The starting design is a nanobody set against a probable nicotinate-nucleotide adenylyltransferase from Bacillales.

Target sequence: MKRVGLMGGTFDPIHIGHLLAAETAREQCGLDEVWFIPSRTPPLKSGAPSASGEDRLEMVRLAIAGQPAFKALDLELRRPGISYSIDTVHELSARCPGCSFAYIIGGDRVNDLPRWHRIDELAASVAFIGVARPGHPVDIGSLPESLRGRVRIIPMPQLDISSSAIRALRREGRSVRYLVPDGVHDFIVRKGLYGS

Starting nanobody: QVQLQESGGGLVQAGGSLRLSCAAAGRTSSILNMGWFRQAPGKEREFVGTMFLRSGTTYYADSVKGRFIISRDNAKNTVYLQMNSLKPEDTAVYYCAAKVNSGVFFENELYWGQGTQVTVSS

A model of the two together, with the target as the first chain:
Amino acid sequence: MKRVGLMGGTFDPIHIGHLLAAETAREQCGLDEVWFIPSRTPPLKSGAPSASGEDRLEMVRLAIAGQPAFKALDLELRRPGISYSIDTVHELSARCPGCSFAYIIGGDRVNDLPRWHRIDELAASVAFIGVARPGHPVDIGSLPESLRGRVRIIPMPQLDISSSAIRALRREGRSVRYLVPDGVHDFIVRKGLYGS
Amino acid sequence: QVQLQESGGGLVQAGGSLRLSCAAAGRTSSILNMGWFRQAPGKEREFVGTMFLRSGTTYYADSVKGRFIISRDNAKNTVYLQMNSLKPEDTAVYYCAAKVNSGVFFENELYWGQGTQVTVSS
């Protein structure tokens, strides 16, 4: 079975923190590949993305171009309406029967898992890898029994990078170089994203 | 510890219909989805369609959408592939497949049937 990590997110924009989380999970959990899946409108987030789905997907492609184990998928962007993780997993599982999947999520989102749509069915099909910052413990003991054996927490180096902070810097006319890969930086500048 | 037995293959003229069956035995309660793959001579095995047994949700390859229908017995141990409007390019060995939750973190198991030949004459 091929071991595949699923890295969901708005990626508005993708940044070094996303890449480090994905690479850490790949290495620590022995993943063969990580698939980045930009969302149209994630069900647990508010507000519309600032950049278009097409631009966010292109920035993901630019960011991962140097890592052959990383792939970008547009399947959630092609769907109308809200994309739920169970729908994505069902589609991917149908098309890749030789794949085992794990969602890569921030450790701070692990306790949100019980609120995920059809979480009991999802947890029967996939594992979850929580990527935790040092000093921010995750209490998996508080999770429902159906989830406890399906969640592993791994540490990552501490980075304080967020897409919202990057967008704020752009609005202020400040540099975002080295918060995102060079290709993403050049794309943001060329397209005039997040500025005003 | 899951065994799959296909049946229902055969020869049919283009435009015709055929129904395949796949009976599962063993630890069937751990099956996540059951579905069908096919392999034409000299080609890679390709996805046809699958059913997720908890929800009944189905997915199909684009080449068979609208023509092939997966259903199941109420006993939940048998799935069917109804193949309608058959074309010569549907000629292949059809394999049943079951994906099973192993109970080990990040591990699933994949079981295959022995296959059944479907031949569509023009």

Numbering is sequential along each chain, with no antibody scheme. The nanobody's CDR2 lies against target helices around H90 and E121, CDR3 reaches the strands around A102 and A127, and framework residues F37 and F47 meet target P97 and A94. All structures and outcomes here are computed predictions; none comes from an experiment. Each variant is built on the current lead, the best design so far.

## Variant 1: Y59D, N108H

Binder Y59 rests on target H90 and E91, while binder N108 grazes target M1, S100 and S125. What do Y59D and N108H do?

Result: Predicted affinity is much lower, and no reliable pose emerges. Trading an aromatic ring for a negative charge near target E91 may be responsible, though neither swap is isolated.

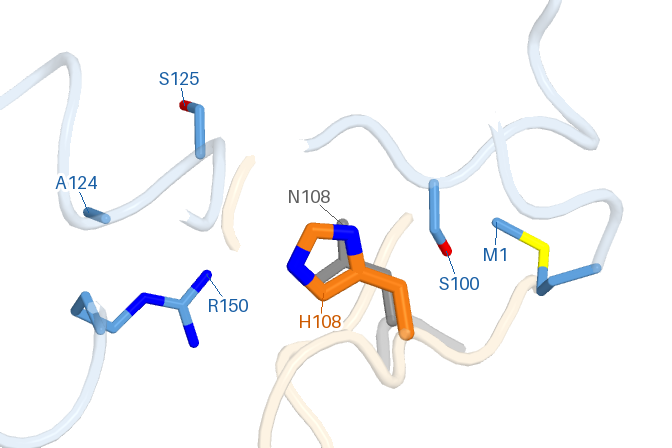
N108H near target M1, S100 and S125, with the old side chain gray, the new one orange and target residues blue. In every panel, a dashed line is a polar contact in that particular model; only those that persist from model to model count as bonds in the text.

## Variant 2: R54E, F105Y, N108V

Binder R54 meets target D120 and E121, binder F105 covers target A127 and R150 through R152, and binder N108 makes little contact. How does R54E with F105Y and N108V fare?

Result: The variant is predicted to bind more weakly. Its placement is uncertain, but charge reversal beside two acidic residues could cause repulsion.

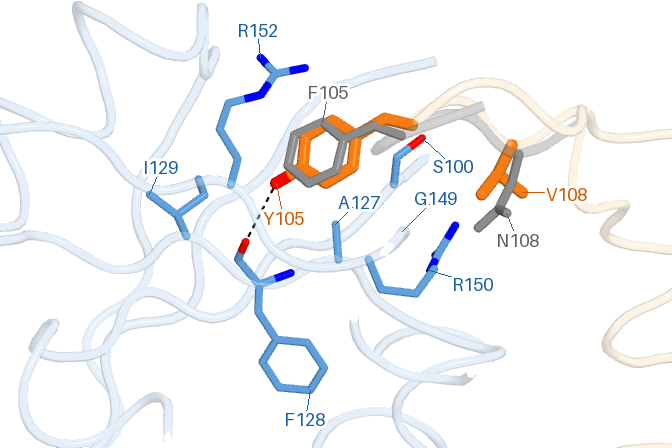
F105Y and N108V near target S100, A127 and R150.

## Variant 3: R54K, S55R, L110F

Binder R54 hydrogen-bonds to target D120's backbone, and binder S55 to target R118 and E121. Binder L110 touches target P97. What follows from R54K, S55R and L110F?

Result: Together they are predicted to diminish binding. K54 and R55 form salt bridges with target D120 and E121 respectively, and F110 still touches P97. Repulsion between R55 and target R118, or F110's bulk, may outweigh those gains.

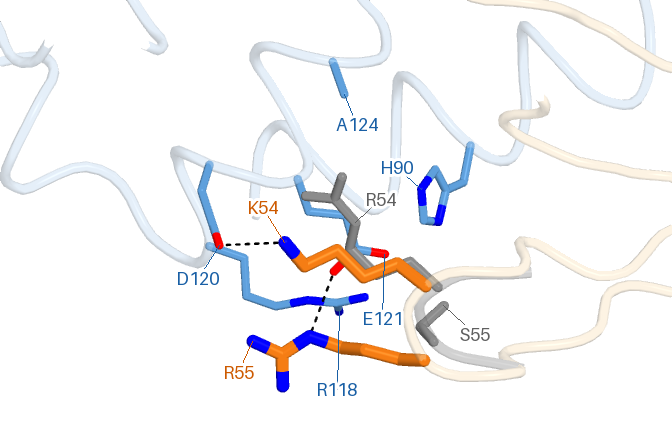
S55R and R54K near target R118, D120 and E121.

## Variant 4: T50D, F52N, Y59F

In CDR2, T50, F52 and Y59 together cover target H90, E91, S93 and A94. Does this helix suit T50D, F52N and Y59F?

Result: Predicted affinity is far lower, with no dependable pose. Burying the polar D50 and N52 could be costly, since both must shed water.

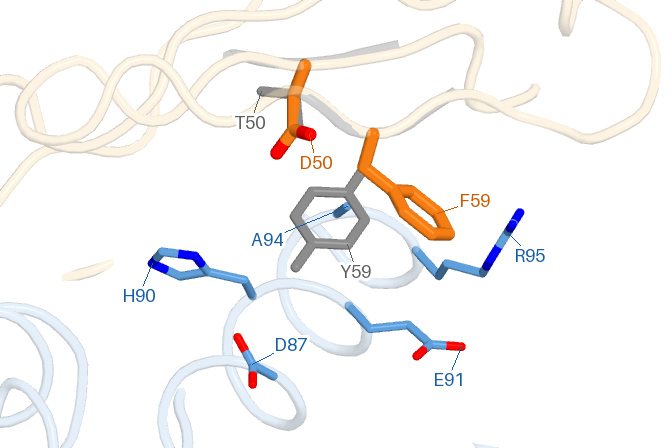
Y59F and T50D, overlaid on the earlier design's pose, near target H90, E91 and A94.

## Variant 5: F105W

F105 in CDR3 lies against target A127, R150, V151 and R152. What does the larger ring of F105W do?

Result: The swap is predicted to boost binding, and this variant becomes the current lead. W105 reaches target C29 and I129 and hydrogen-bonds with R150, although binder R54 loses its bond to target D120. The indole probably helps by offering more nonpolar surface and a hydrogen-bond donor.

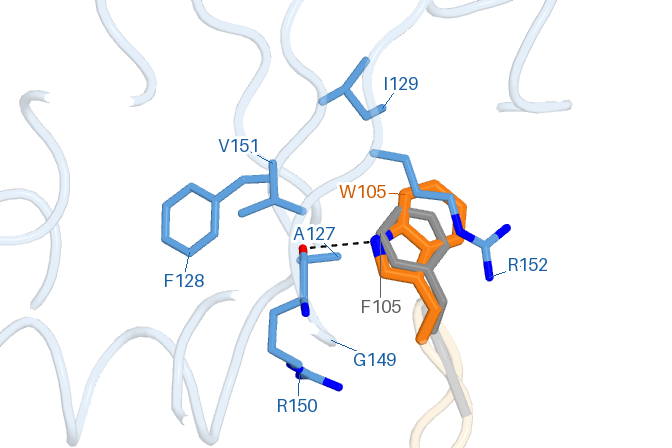
F105W near target A127, I129 and R150.

## Variant 6: S55P, N108I

Binder S55 hydrogen-bonds to target R118 and E121, and binder N108 now bonds to target S125's backbone. What happens with S55P and N108I?

Result: Predicted affinity is lower. P55 touches target R118 and I108 touches target M1, but neither side chain can hydrogen-bond, a plausible cost. Binder W105 also loses a bond to target R150.

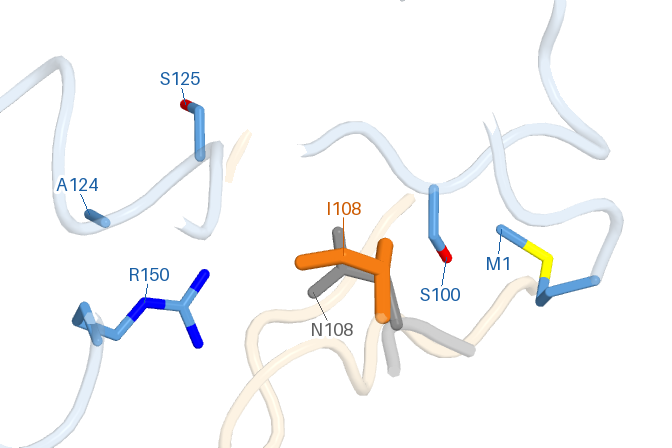
N108I near target M1 and S125.

## Variant 7: T50I, W105Q

Binder T50 touches target A94, and binder W105 spans the patch around target I129 and R150. How do T50I and W105Q compare?

Result: The variant is predicted to bind far more weakly and cannot be placed reliably. Glutamine probably cannot replace the indole's broad surface, and isoleucine may crowd the helix.

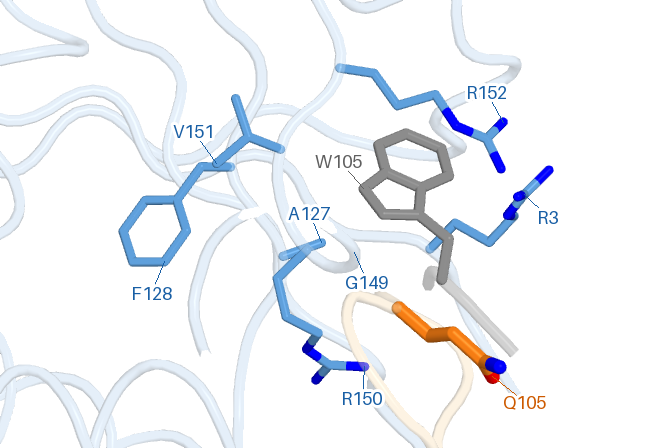
W105Q, overlaid on the earlier design's pose, near target A127 and R150.

## Variant 8: R54D

Binder R54 lies against target D120 and E121. What does reversing its charge with R54D do?

Result: This swap is predicted to diminish binding. D54 still touches E121, placing like charges close together, so repulsion is the likely reason.

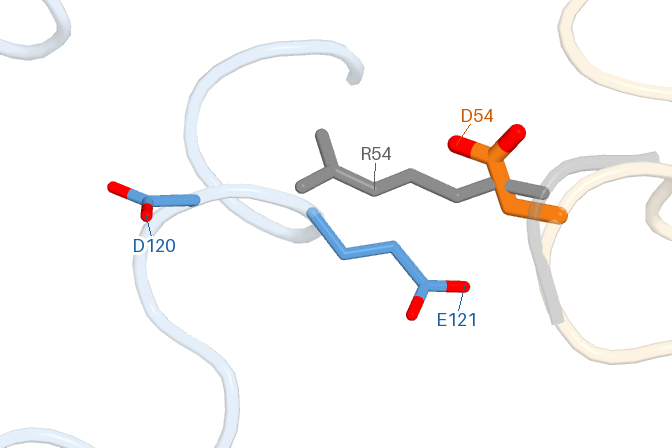
R54D beside target D120 and E121.

## Variant 9: R54K, Y59S

Binder R54 contacts target D120 and E121, and binder Y59 covers target H90 and E91. What comes of R54K plus Y59S?

Result: Predicted affinity is much lower, and the pose is unresolved. Since lysine keeps the charge, the missing tyrosine ring is the likelier cause.

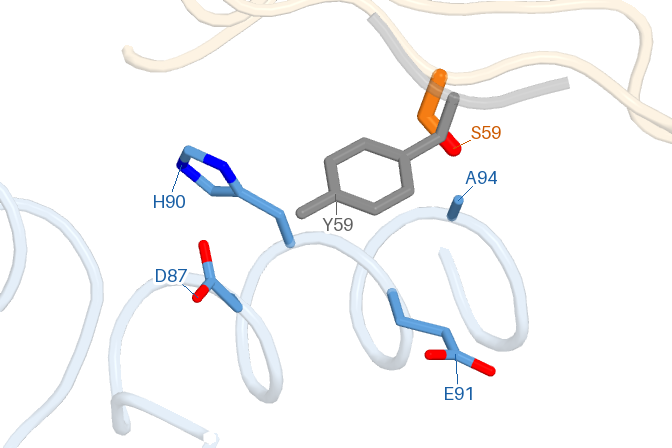
Y59S near target H90 and E91.

## Variant 10: F52D, K99R

Binder F52 sits on target H90 and S93, while binder K99 hydrogen-bonds to target C99's backbone. How do F52D and K99R fare?

Result: The pair is predicted to diminish binding sharply, leaving no trustworthy pose. Aspartate may be a poor substitute for aromatic packing, though arginine could contribute too.

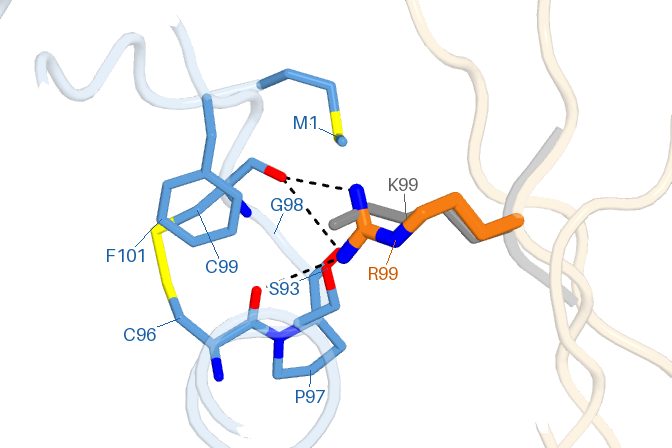
K99R near target C96, P97 and C99.

## Variant 11: L110F

L110 in CDR3 leans on P97 in a target loop. What does L110F do alone?

Result: The variant is predicted to bind much more weakly. F110 still touches P97, so the contacts do not explain the drop.

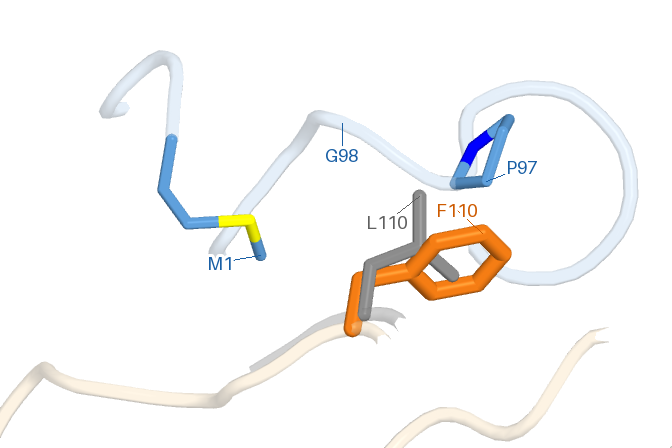
L110F near target M1 and P97.

## Variant 12: L32I, N108F

L32 in CDR1 touches target A124, and binder N108 bonds to target S125's backbone. What is the effect of L32I and N108F?

Result: Predicted affinity is higher, and both swaps join the current lead. I32 adds target S125, while F108 nestles against target S100, S125 and V126. Binder W105 gains a bond to target F128's backbone, but binder E107 loses its salt bridge with target R3. Broader packing may explain the gain, though neither swap can be credited alone.

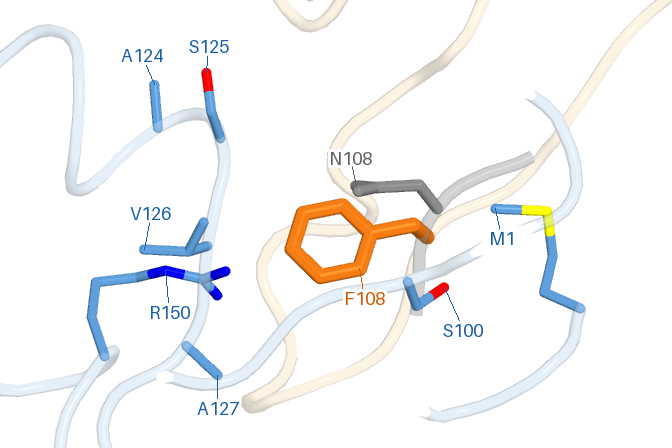
N108F near target S100, S125 and V126.

## Variant 13: F52L, V104I

Binder F52 contacts target H90 and S93, and binder V104's backbone bonds to target R150. Do F52L and V104I, both still nonpolar, change things?

Result: Predicted affinity is far lower. I104 keeps the backbone bond, while L52 retains only H90, suggesting that a flat ring fits this helix better.

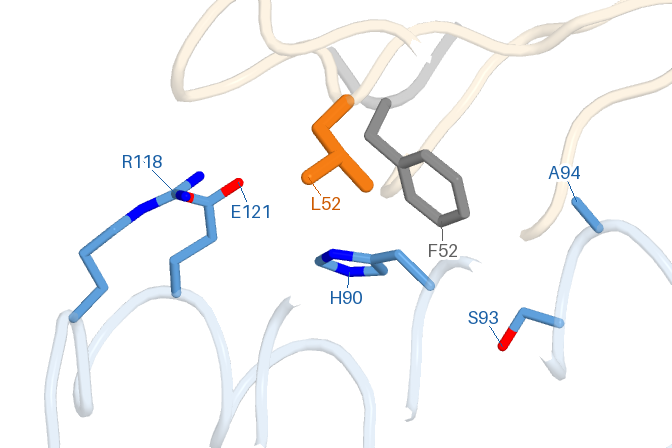
F52L near target H90 and S93.

## Variant 14: I32S, R54N

Binder I32 meets target A124 and S125, and binder R54 rests on target E121. What do the shorter side chains of I32S and R54N bring?

Result: They are predicted to diminish binding greatly. Both only skim the target, and binder F52 and Y59 lose some helix contacts. New hydrogen bonds from binder T57 and N101 apparently cannot repay the lost packing.

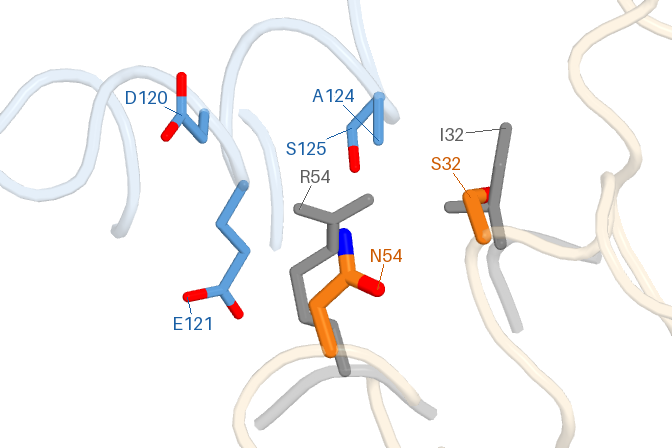
R54N and I32S near target E121, A124 and S125.

## Variant 15: K99N

Binder K99 touches target M1 and bonds to target C99's backbone. How does K99N compare?

Result: The variant is predicted to bind more weakly. N99 only brushes M1 and loses the bond, probably because asparagine is too short.

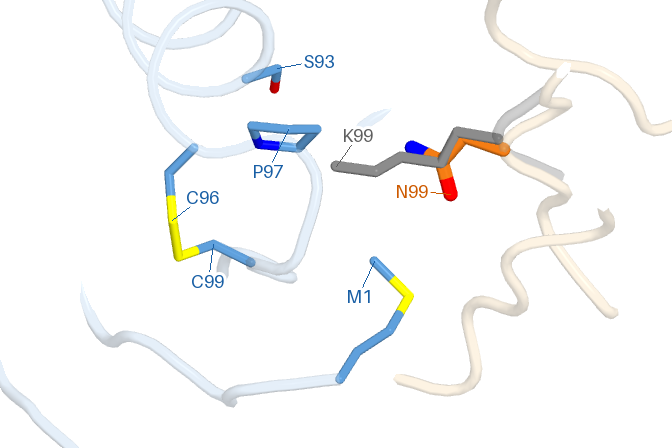
K99N near target M1 and C99.

## Variant 16: F106L, E109D, L110V

Binder F106 covers target R3, L31, S100 through A102, and A127. Binder E109 has no consistent partner, and binder L110 touches target P97. What happens with F106L, E109D and L110V?

Result: This variant is predicted to bind more tightly and becomes the current lead. L106 keeps every partner except L31, D109 grazes target M1, and V110 retains P97. Framework F47 and W112 gain contacts with target R95 and P97 respectively. Smaller side chains may let the framework settle closer, but their separate contributions are unknown.

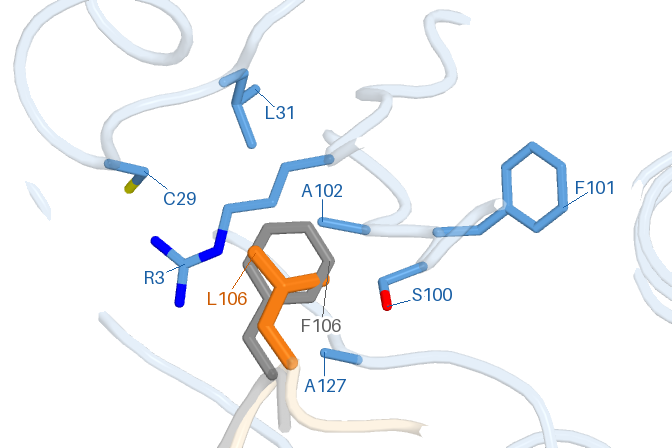
F106L near target R3, L31 and A102.

## Variant 17: Y59F, W105G

Binder Y59 lies on target H90 and E91, while binder W105 covers the strands and bonds to the backbones of target F128 and R150. What do Y59F and W105G do?

Result: Predicted affinity is much lower, with no convincing pose. Losing the whole indole probably matters more than losing tyrosine's hydroxyl.

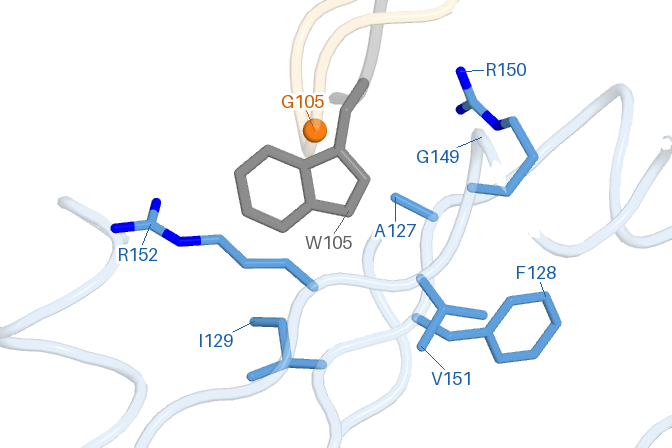
W105G near target F128, I129 and R150.

## What this target wants

The best design is variant 16, carrying L32I, F105W, F106L, N108F, E109D and L110V. It is predicted to bind far more tightly than the start, with a confidently modelled interface.

Final nanobody: QVQLQESGGGLVQAGGSLRLSCAAAGRTSSIINMGWFRQAPGKEREFVGTMFLRSGTTYYADSVKGRFIISRDNAKNTVYLQMNSLKPEDTAVYYCAAKVNSGVWLEFDVYWGQGTQVTVSS

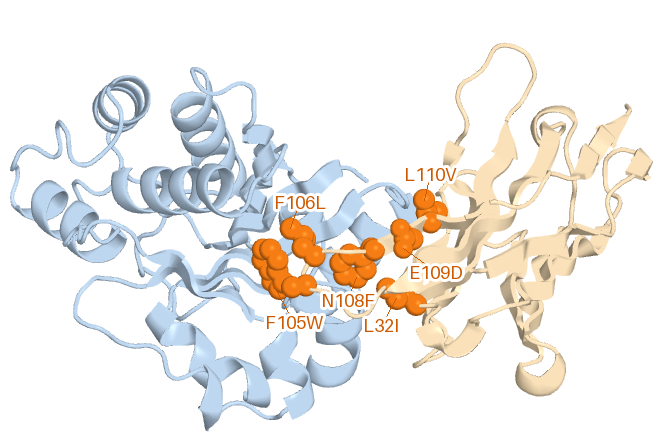
The whole final complex, with the target pale blue, the binder pale orange and side chains that differ from the start as orange spheres.

In CDR3, the predictions favor tryptophan at 105 against the target's strands and a long lysine at 99 reaching its backbone. Phenylalanine at 108 is favored together with isoleucine at CDR1 position 32, as is the compact set of L106, D109 and V110.

In CDR2, they favor keeping aromatic F52 and Y59 against the target's H90 helix, small T50 beside target A94, and hydrogen-bonding S55 near target R118, although this evidence comes from combined swaps. At 54, arginine suits the acidic target pair D120 and E121.

The predictions argue against negative charge at binder position 54, phenylalanine at 110, and small or polar replacements for the rings at 52, 59 and 105.